# Design review: a minibinder for a cyanobacterial DUF1822 protein

The target was a DUF1822 domain-containing protein from Cyanophyceae, possibly one domain of it: MSESNLSPTKLLPANENIEKLLWLFGFRIDPGTEEPNLYTLIAYGERELPLVVGGQLVFFTRPELAINALQLCGIDVSELGTPPSEIDAICDVAETLYLLDAEDVDESDTILDCLNALFDLVKATSIPMPTEYKRVLYAFADYLNFEQEFAGFFAEEDIQRSEIVNAILWCVGAISAKSKLLT

The starting design was a 64-residue minibinder: MSPEKVAILLSKIYESYKKNGKITASSEQKMRRYFRVIIQKRDDGSTTYYLYDEDDNEYTLTVR

The target site combined a helical face, including Asp109 to Asp120 and Tyr138 to Phe146, with neighboring loops and strands bearing Trp23, Phe25 and Tyr44. It mixed acidic and aromatic side chains. The binder's second helix lay across this surface, while its first helix approached target Phe146.

All structures and binding outcomes here were computational predictions, and none was measured in an assay. Each variant was built on and compared with the reference, meaning the best design up to that point.

## The second helix and the target's aspartates

Lys30→Arg had essentially no effect on predicted binding. Binder Lys30 had only grazed target Asp109, Leu112 and Asn145, whereas arginine formed salt bridges with Asp109 and Asp113 and rested against Leu112. Binder Lys12 also gained hydrogen bonds to the target backbone at Leu144 and Glu147. Arginine suits paired carboxylates, but the added contacts brought no clear benefit, perhaps because lysine already supplied the charge. The starting design remained the reference.

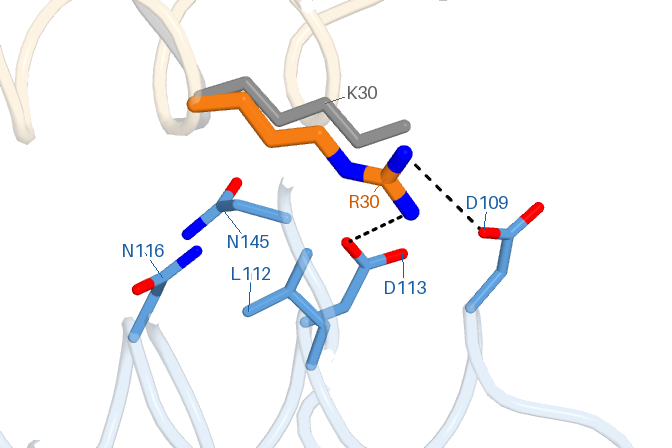
Lys30→Arg beside target Asp109, Leu112 and Asp113, with the old side chain in gray, the new one in orange and target residues in blue. Only one of the repeated predictions is pictured each time, with dashes for its possible hydrogen bonds; only those that persist from model to model count as bonds in the text.

In the Ser26→Pro + Glu28→Met + Lys30→Arg variant, predicted recognition of the target improved. Binder Ser26 had hydrogen-bonded to target Asp113; proline instead packed against Asp113 and Ala89. Met28 lay on target Trp23, as glutamate had, and Arg30 made the same salt bridges as before. Elsewhere, binder Gln29 gained a hydrogen bond to target Asp120, and binder Arg32 picked up contacts with Glu46 and Arg47.

Proline can steady the start of a helix, and methionine is a less polar partner for tryptophan. Since Arg30 alone had been neutral, the gain probably required one or both of these edits, though neither was isolated. All three were carried forward.

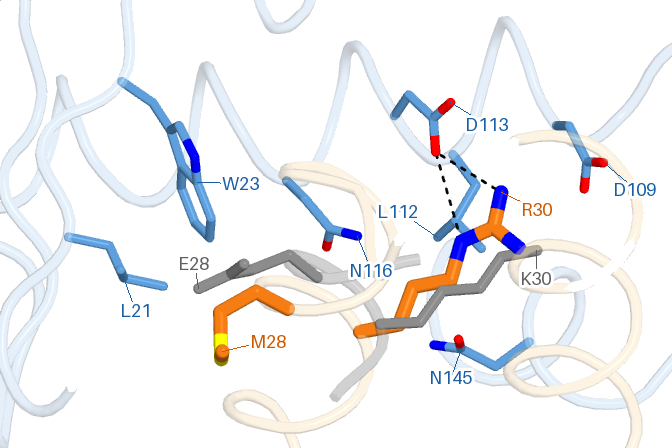
Lys30→Arg and Glu28→Met, with target Trp23, Asp109, Leu112 and Asp113 among the residues drawn.

The Arg30→Met variant was predicted to bind the target worse and was not kept. Methionine gave up the salt bridges to target Asp109 and Asp113 and the packing on Leu112, leaving a glancing contact with Asn145. Binder Pro26 also lost target Ala89, although binder Leu9 and Ile38 gained contacts with target Phe146 and Pro8, respectively. With lysine and arginine comparable earlier, this suggested that positive charge was the useful property at position 30.

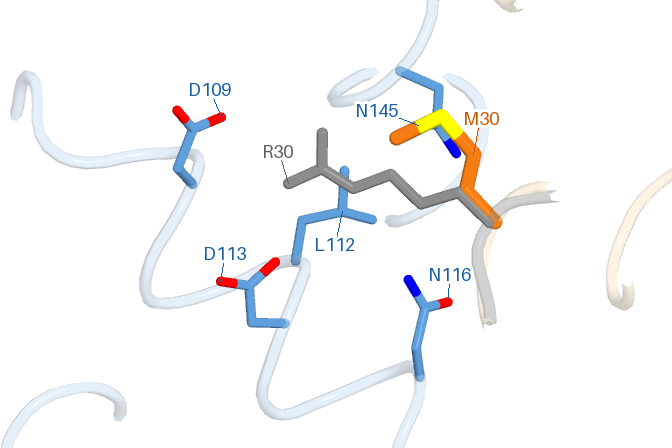
Arg30→Met near target Asp109, Leu112, Asp113 and Asn145.

## Between the target helices

After Arg33→Phe, the binder was predicted to bind more tightly. Arginine at this second-helix position had packed only on target Phe119. Phenylalanine kept that contact and reached Tyr138, Ala141 and Asp142, while binder Gln40 came to rest on target Pro13. A flat, nonpolar ring plausibly filled this partly aromatic recess better than a flexible, charged chain. This variant became the reference.

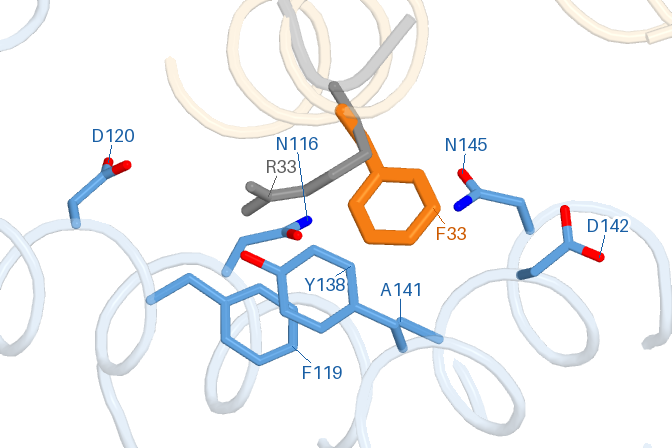
Arg33→Phe among target Phe119, Tyr138, Ala141 and Asp142.

## The first helix near target Asn145

Lys12→Ile was strongly unfavorable in the prediction and was dropped. Binder Lys12 had donated a hydrogen bond to the backbone of target Asn145, which isoleucine's side chain cannot do. The variant could not be placed reliably on the target, so there were no new contacts to interpret. A short, branched hydrocarbon may have been ill suited to this polar edge, but the cause remained uncertain.

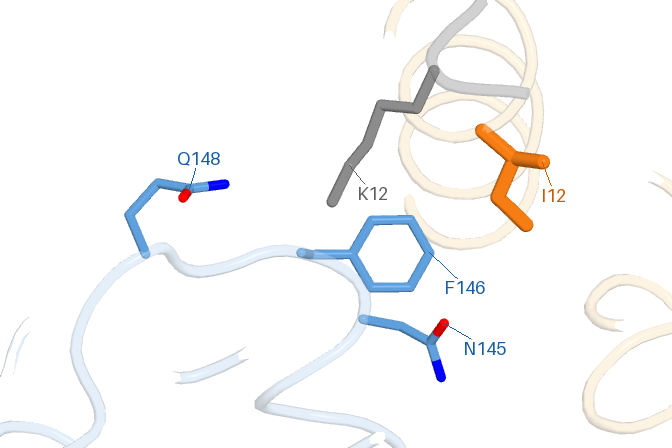
Lys12→Ile laid onto the earlier design's pose, near target Asn145, Phe146 and Gln148.

## The middle of the second helix

In the Gln29→Ile variant, predicted recognition was far poorer than in the reference. Binder Gln29 had packed on target Phe25 and Asn116 while hydrogen-bonding to Tyr44 and Asp120. Isoleucine preserved the packing but lost the hydrogen bonds, and a new salt bridge from binder Lys5 to target Asp142 did not compensate. The site appeared to need the amide's polar groups as well as its bulk, so Gln29 stayed.

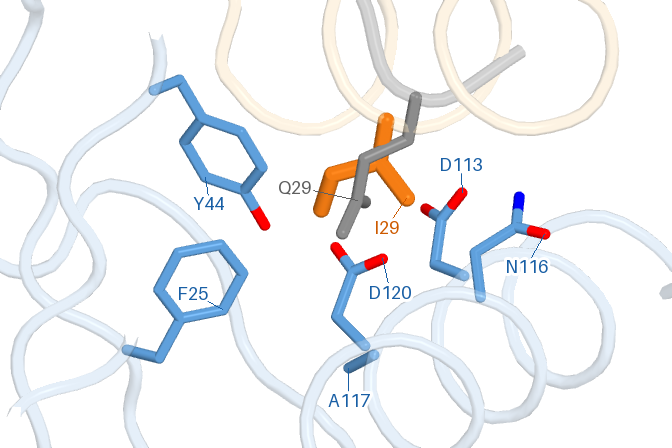
Gln29→Ile beside target Phe25, Tyr44, Asn116 and Asp120.

The Phe33→Leu variant was also predicted to bind much worse. Leucine still touched target Phe119, Tyr138 and Ala141 but no longer reached Asp142. Hydrophobicity alone seemed insufficient: the smaller, branched side chain probably could not reproduce the ring's broad contact surface.

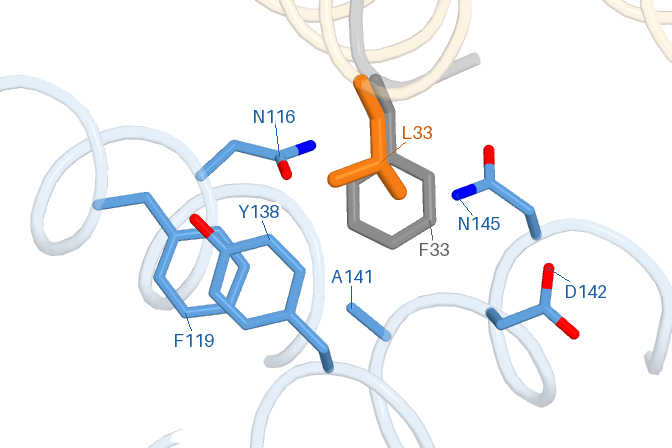
Phe33→Leu among target Phe119, Tyr138, Ala141 and Asp142.

After Phe33→Tyr, the modelled binder held the target far more loosely. Tyrosine hydrogen-bonded to the backbone of target Tyr138 but lost the packing that phenylalanine had made. New contacts from binder Lys22 to target Asp88 and from binder Gln29 to target Tyr44 did not rescue it. The hydroxyl may have pushed the ring out of its seat. Taken with arginine and leucine, this pointed to a recess suited to an unsubstituted ring, and Phe33 was retained.

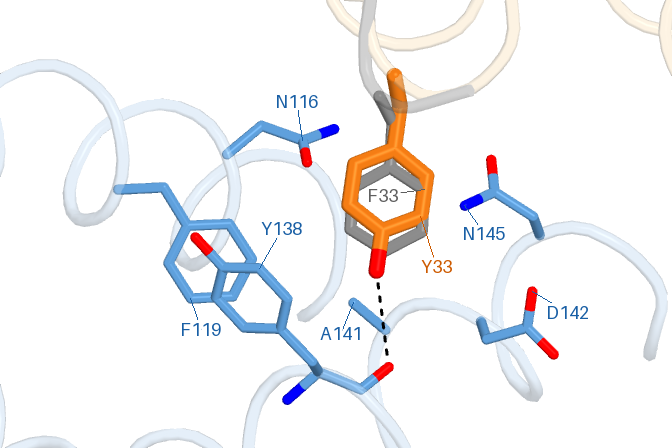
Phe33→Tyr with target Phe119, Tyr138, Ala141 and Asp142.

## The binder's strands and second helix

Lys41→Arg had no appreciable predicted effect and was not adopted. In the binder's first strand, lysine had just brushed target Glu16, whereas arginine packed on Asn17. The salt bridge between binder Arg30 and target Asp113 disappeared as well. Either basic residue seemed acceptable beside this target loop.

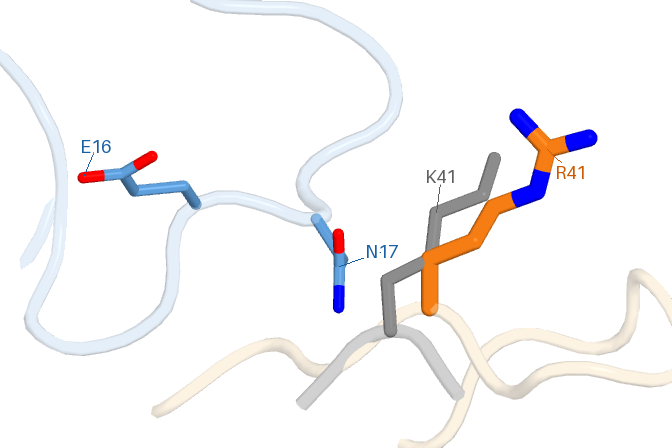
Lys41→Arg next to target Glu16 and Asn17.

In the Gln29→Ala + Arg36→Leu + Tyr50→Leu variant, predicted recognition fell far below that of the reference, and no dependable binding pose emerged. Alanine removed the amide that had engaged target Tyr44 and Asp120. Binder Arg36, in the first strand, had made no consistent target contact, while Tyr50, in the second, had packed on target Pro13. Losing Gln29 was a plausible cause given the isoleucine result, but the strand edits could also have contributed. None was kept.

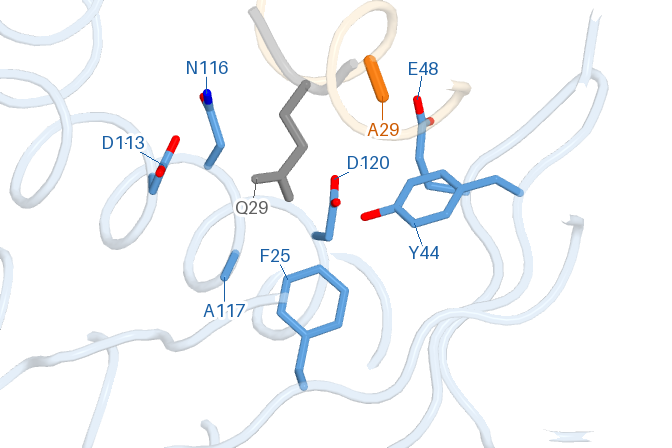
Gln29→Ala, with target Phe25, Tyr44, Asn116 and Asp120 among the residues drawn.

## The second helix from end to end

The Tyr34→Leu variant was predicted to bind much worse. Binder Tyr34 had hydrogen-bonded to target Asp142 and Asn145 and packed against both, as well as Phe146. Leucine retained only the packing on Asn145 and Phe146, and binder Ala25 lost its contact with target Asp88. Tyrosine's combination of ring and hydroxyl apparently suited this mixed surface, although the edit could not separate their contributions. Tyr34 stayed.

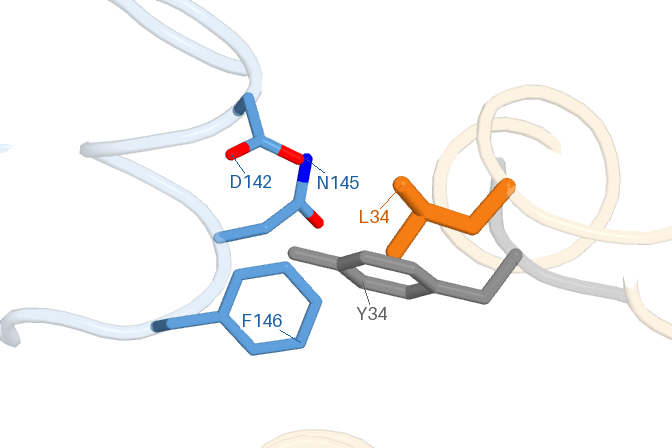
Tyr34→Leu against target Asp142, Asn145 and Phe146.

After Ala25→Phe + Gln29→Arg + Tyr34→Met, expected binding was far weaker, with no credible placement on the target. Binder Ala25 had sat against target Trp23 and Asp88, where phenylalanine might have been too bulky. The other edits replaced Gln29 and Tyr34, both hydrogen-bonding residues already shown to be sensitive. Any of the three could have been responsible, and the reference was unchanged.

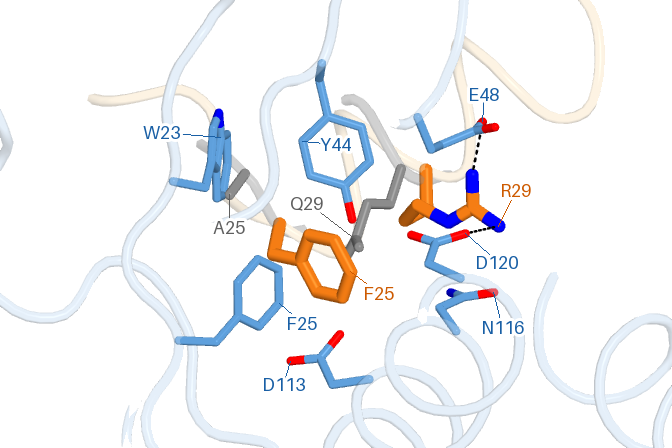
Ala25→Phe and Gln29→Arg, with target Trp23, Phe25, Tyr44 and Asp120 among the residues drawn.

## Around target Phe146, Trp23 and Glu19

Lys5→Glu + Met28→Asn + Ile39→Val left predicted binding about the same. Binder Glu5, in the first helix, packed on target Phe146 as lysine had, and Asn28 still lay on target Trp23. In the first strand, Ile39 had made only marginal contact with target Asn17; valine packed on Glu19 and formed a backbone-to-backbone hydrogen bond with it. Contacts from binder Arg32 to target Glu48 and from binder Gln40 to target Pro13 were lost. These positions appeared tolerant, though opposing effects could have cancelled. The edits were not carried forward.

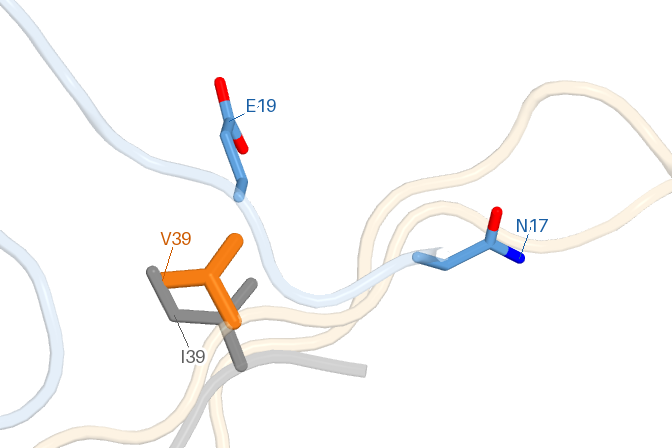
Ile39→Val beside target Asn17 and Glu19.

In the Leu9→Phe variant, predicted recognition improved, making it the new reference. Both side chains packed on target Phe146 from the first helix, so the contacts alone did not explain the gain; a broader ring-to-ring fit was a reasonable inference. Binder Lys12 lost its hydrogen bond to target Asn145, which suggested that this bond alone had not accounted for the Lys12→Ile result.

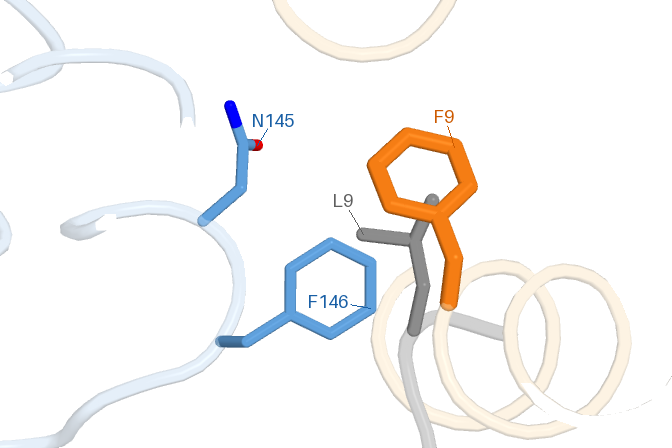
Leu9→Phe beside target Asn145 and Phe146.

## The second helix between target Glu48 and Asp142

The Gln29→Glu + Phe33→Leu + Tyr34→Phe variant was predicted to bind far worse, and in a different pose. Binder Glu29 lost glutamine's contacts and lay against the like-charged target Glu48. Leu33 left the recess and scarcely reached target Asp142. Phe34 kept the packing on target Asp142, Asn145 and Phe146 but lost tyrosine's hydrogen bonds to Asp142. A carboxylate would be a poor partner for target Asp120, but Phe33→Leu had been very damaging by itself, so the other edits could not be judged separately. All were discarded.

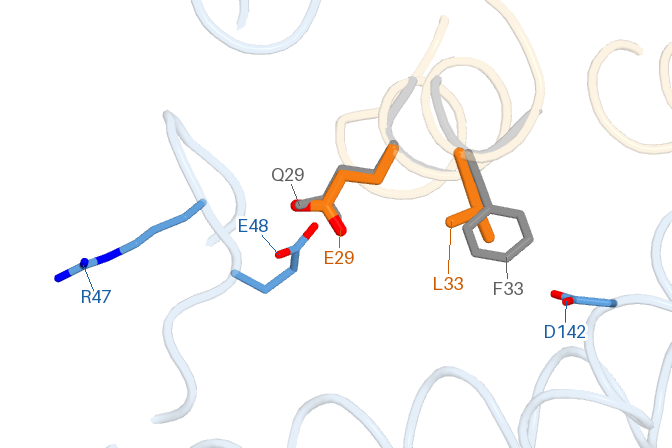
Gln29→Glu and Phe33→Leu near target Arg47, Glu48 and Asp142, with the old binder laid onto the new pose.

## The binder's N-terminus and first helix

After Ser2→Thr, the binder was expected to bind as before. Neither residue in this N-terminal loop made a persistent contact with the target, consistent with a conservative change away from the interface. Ser2 was retained.

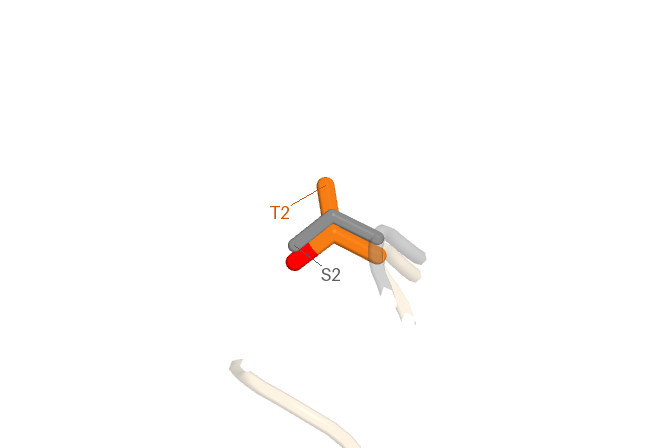
Ser2→Thr, with no target residue close enough to be drawn.

Phe9→Tyr was unfavorable for predicted binding. Tyrosine kept the packing on target Phe146 and added Asn145, and binder Lys12 regained its hydrogen bond to the Asn145 backbone. These extra contacts did not explain the decline. One possibility was that the hydroxyl was partly shielded from water without finding a partner. Phe9 stayed.

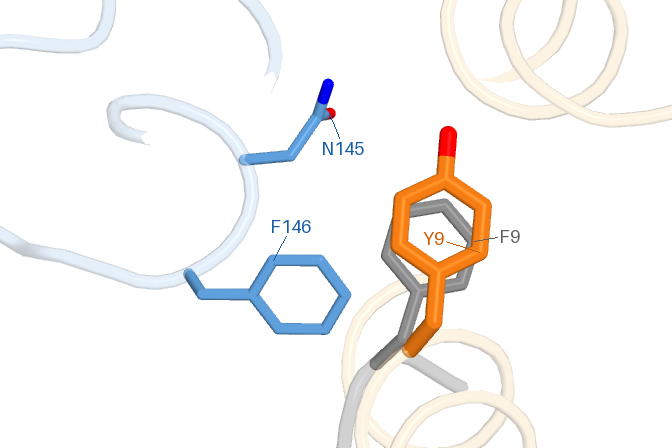
Phe9→Tyr beside target Asn145 and Phe146.

## The resulting interface

The best design overall carried Leu9→Phe + Ser26→Pro + Glu28→Met + Lys30→Arg + Arg33→Phe: MSPEKVAIFLSKIYESYKKNGKITAPSMQRMRFYFRVIIQKRDDGSTTYYLYDEDDNEYTLTVR

It was predicted to bind far better than the starting design, with a confidently modelled interface.

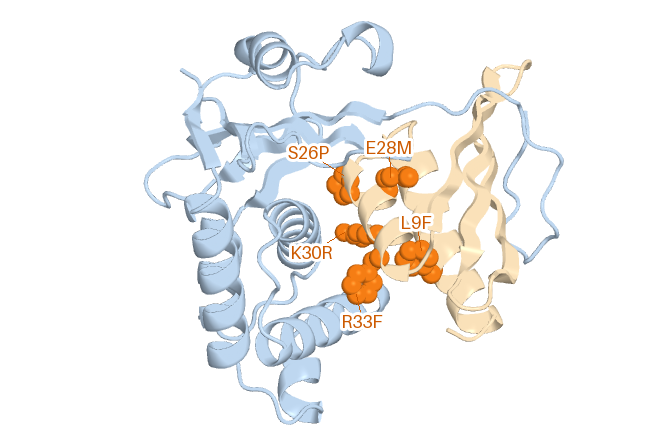
The whole final complex, with the target in pale blue, the binder in pale orange and side chains that differ from the start as orange spheres.

The predictions favored an interface carried by the binder's second helix. Its most demanding positions were Gln29, an amide bonding to target Tyr44 and Asp120; Phe33, a nonpolar ring against target Phe119, Tyr138 and Ala141; and Tyr34, a hydroxyl-bearing ring at target Asp142, Asn145 and Phe146. They also favored a positive charge at binder position 30, facing target Asp109 and Asp113, and phenylalanine at position 9, against target Phe146. Pro26 and Met28 were supported only as part of a combined change, while positions 2, 5, 28, 39 and 41 seemed to allow some variation.

The changes to avoid, by these predictions, were aliphatic replacements at binder positions 12, 29, 30, 33 and 34, and tyrosine in place of Phe9 or Phe33. Extra contacts were an unreliable guide: the predictions favored closely fitting rings on the target's aromatic patches, with polar partners preserved for its aspartates.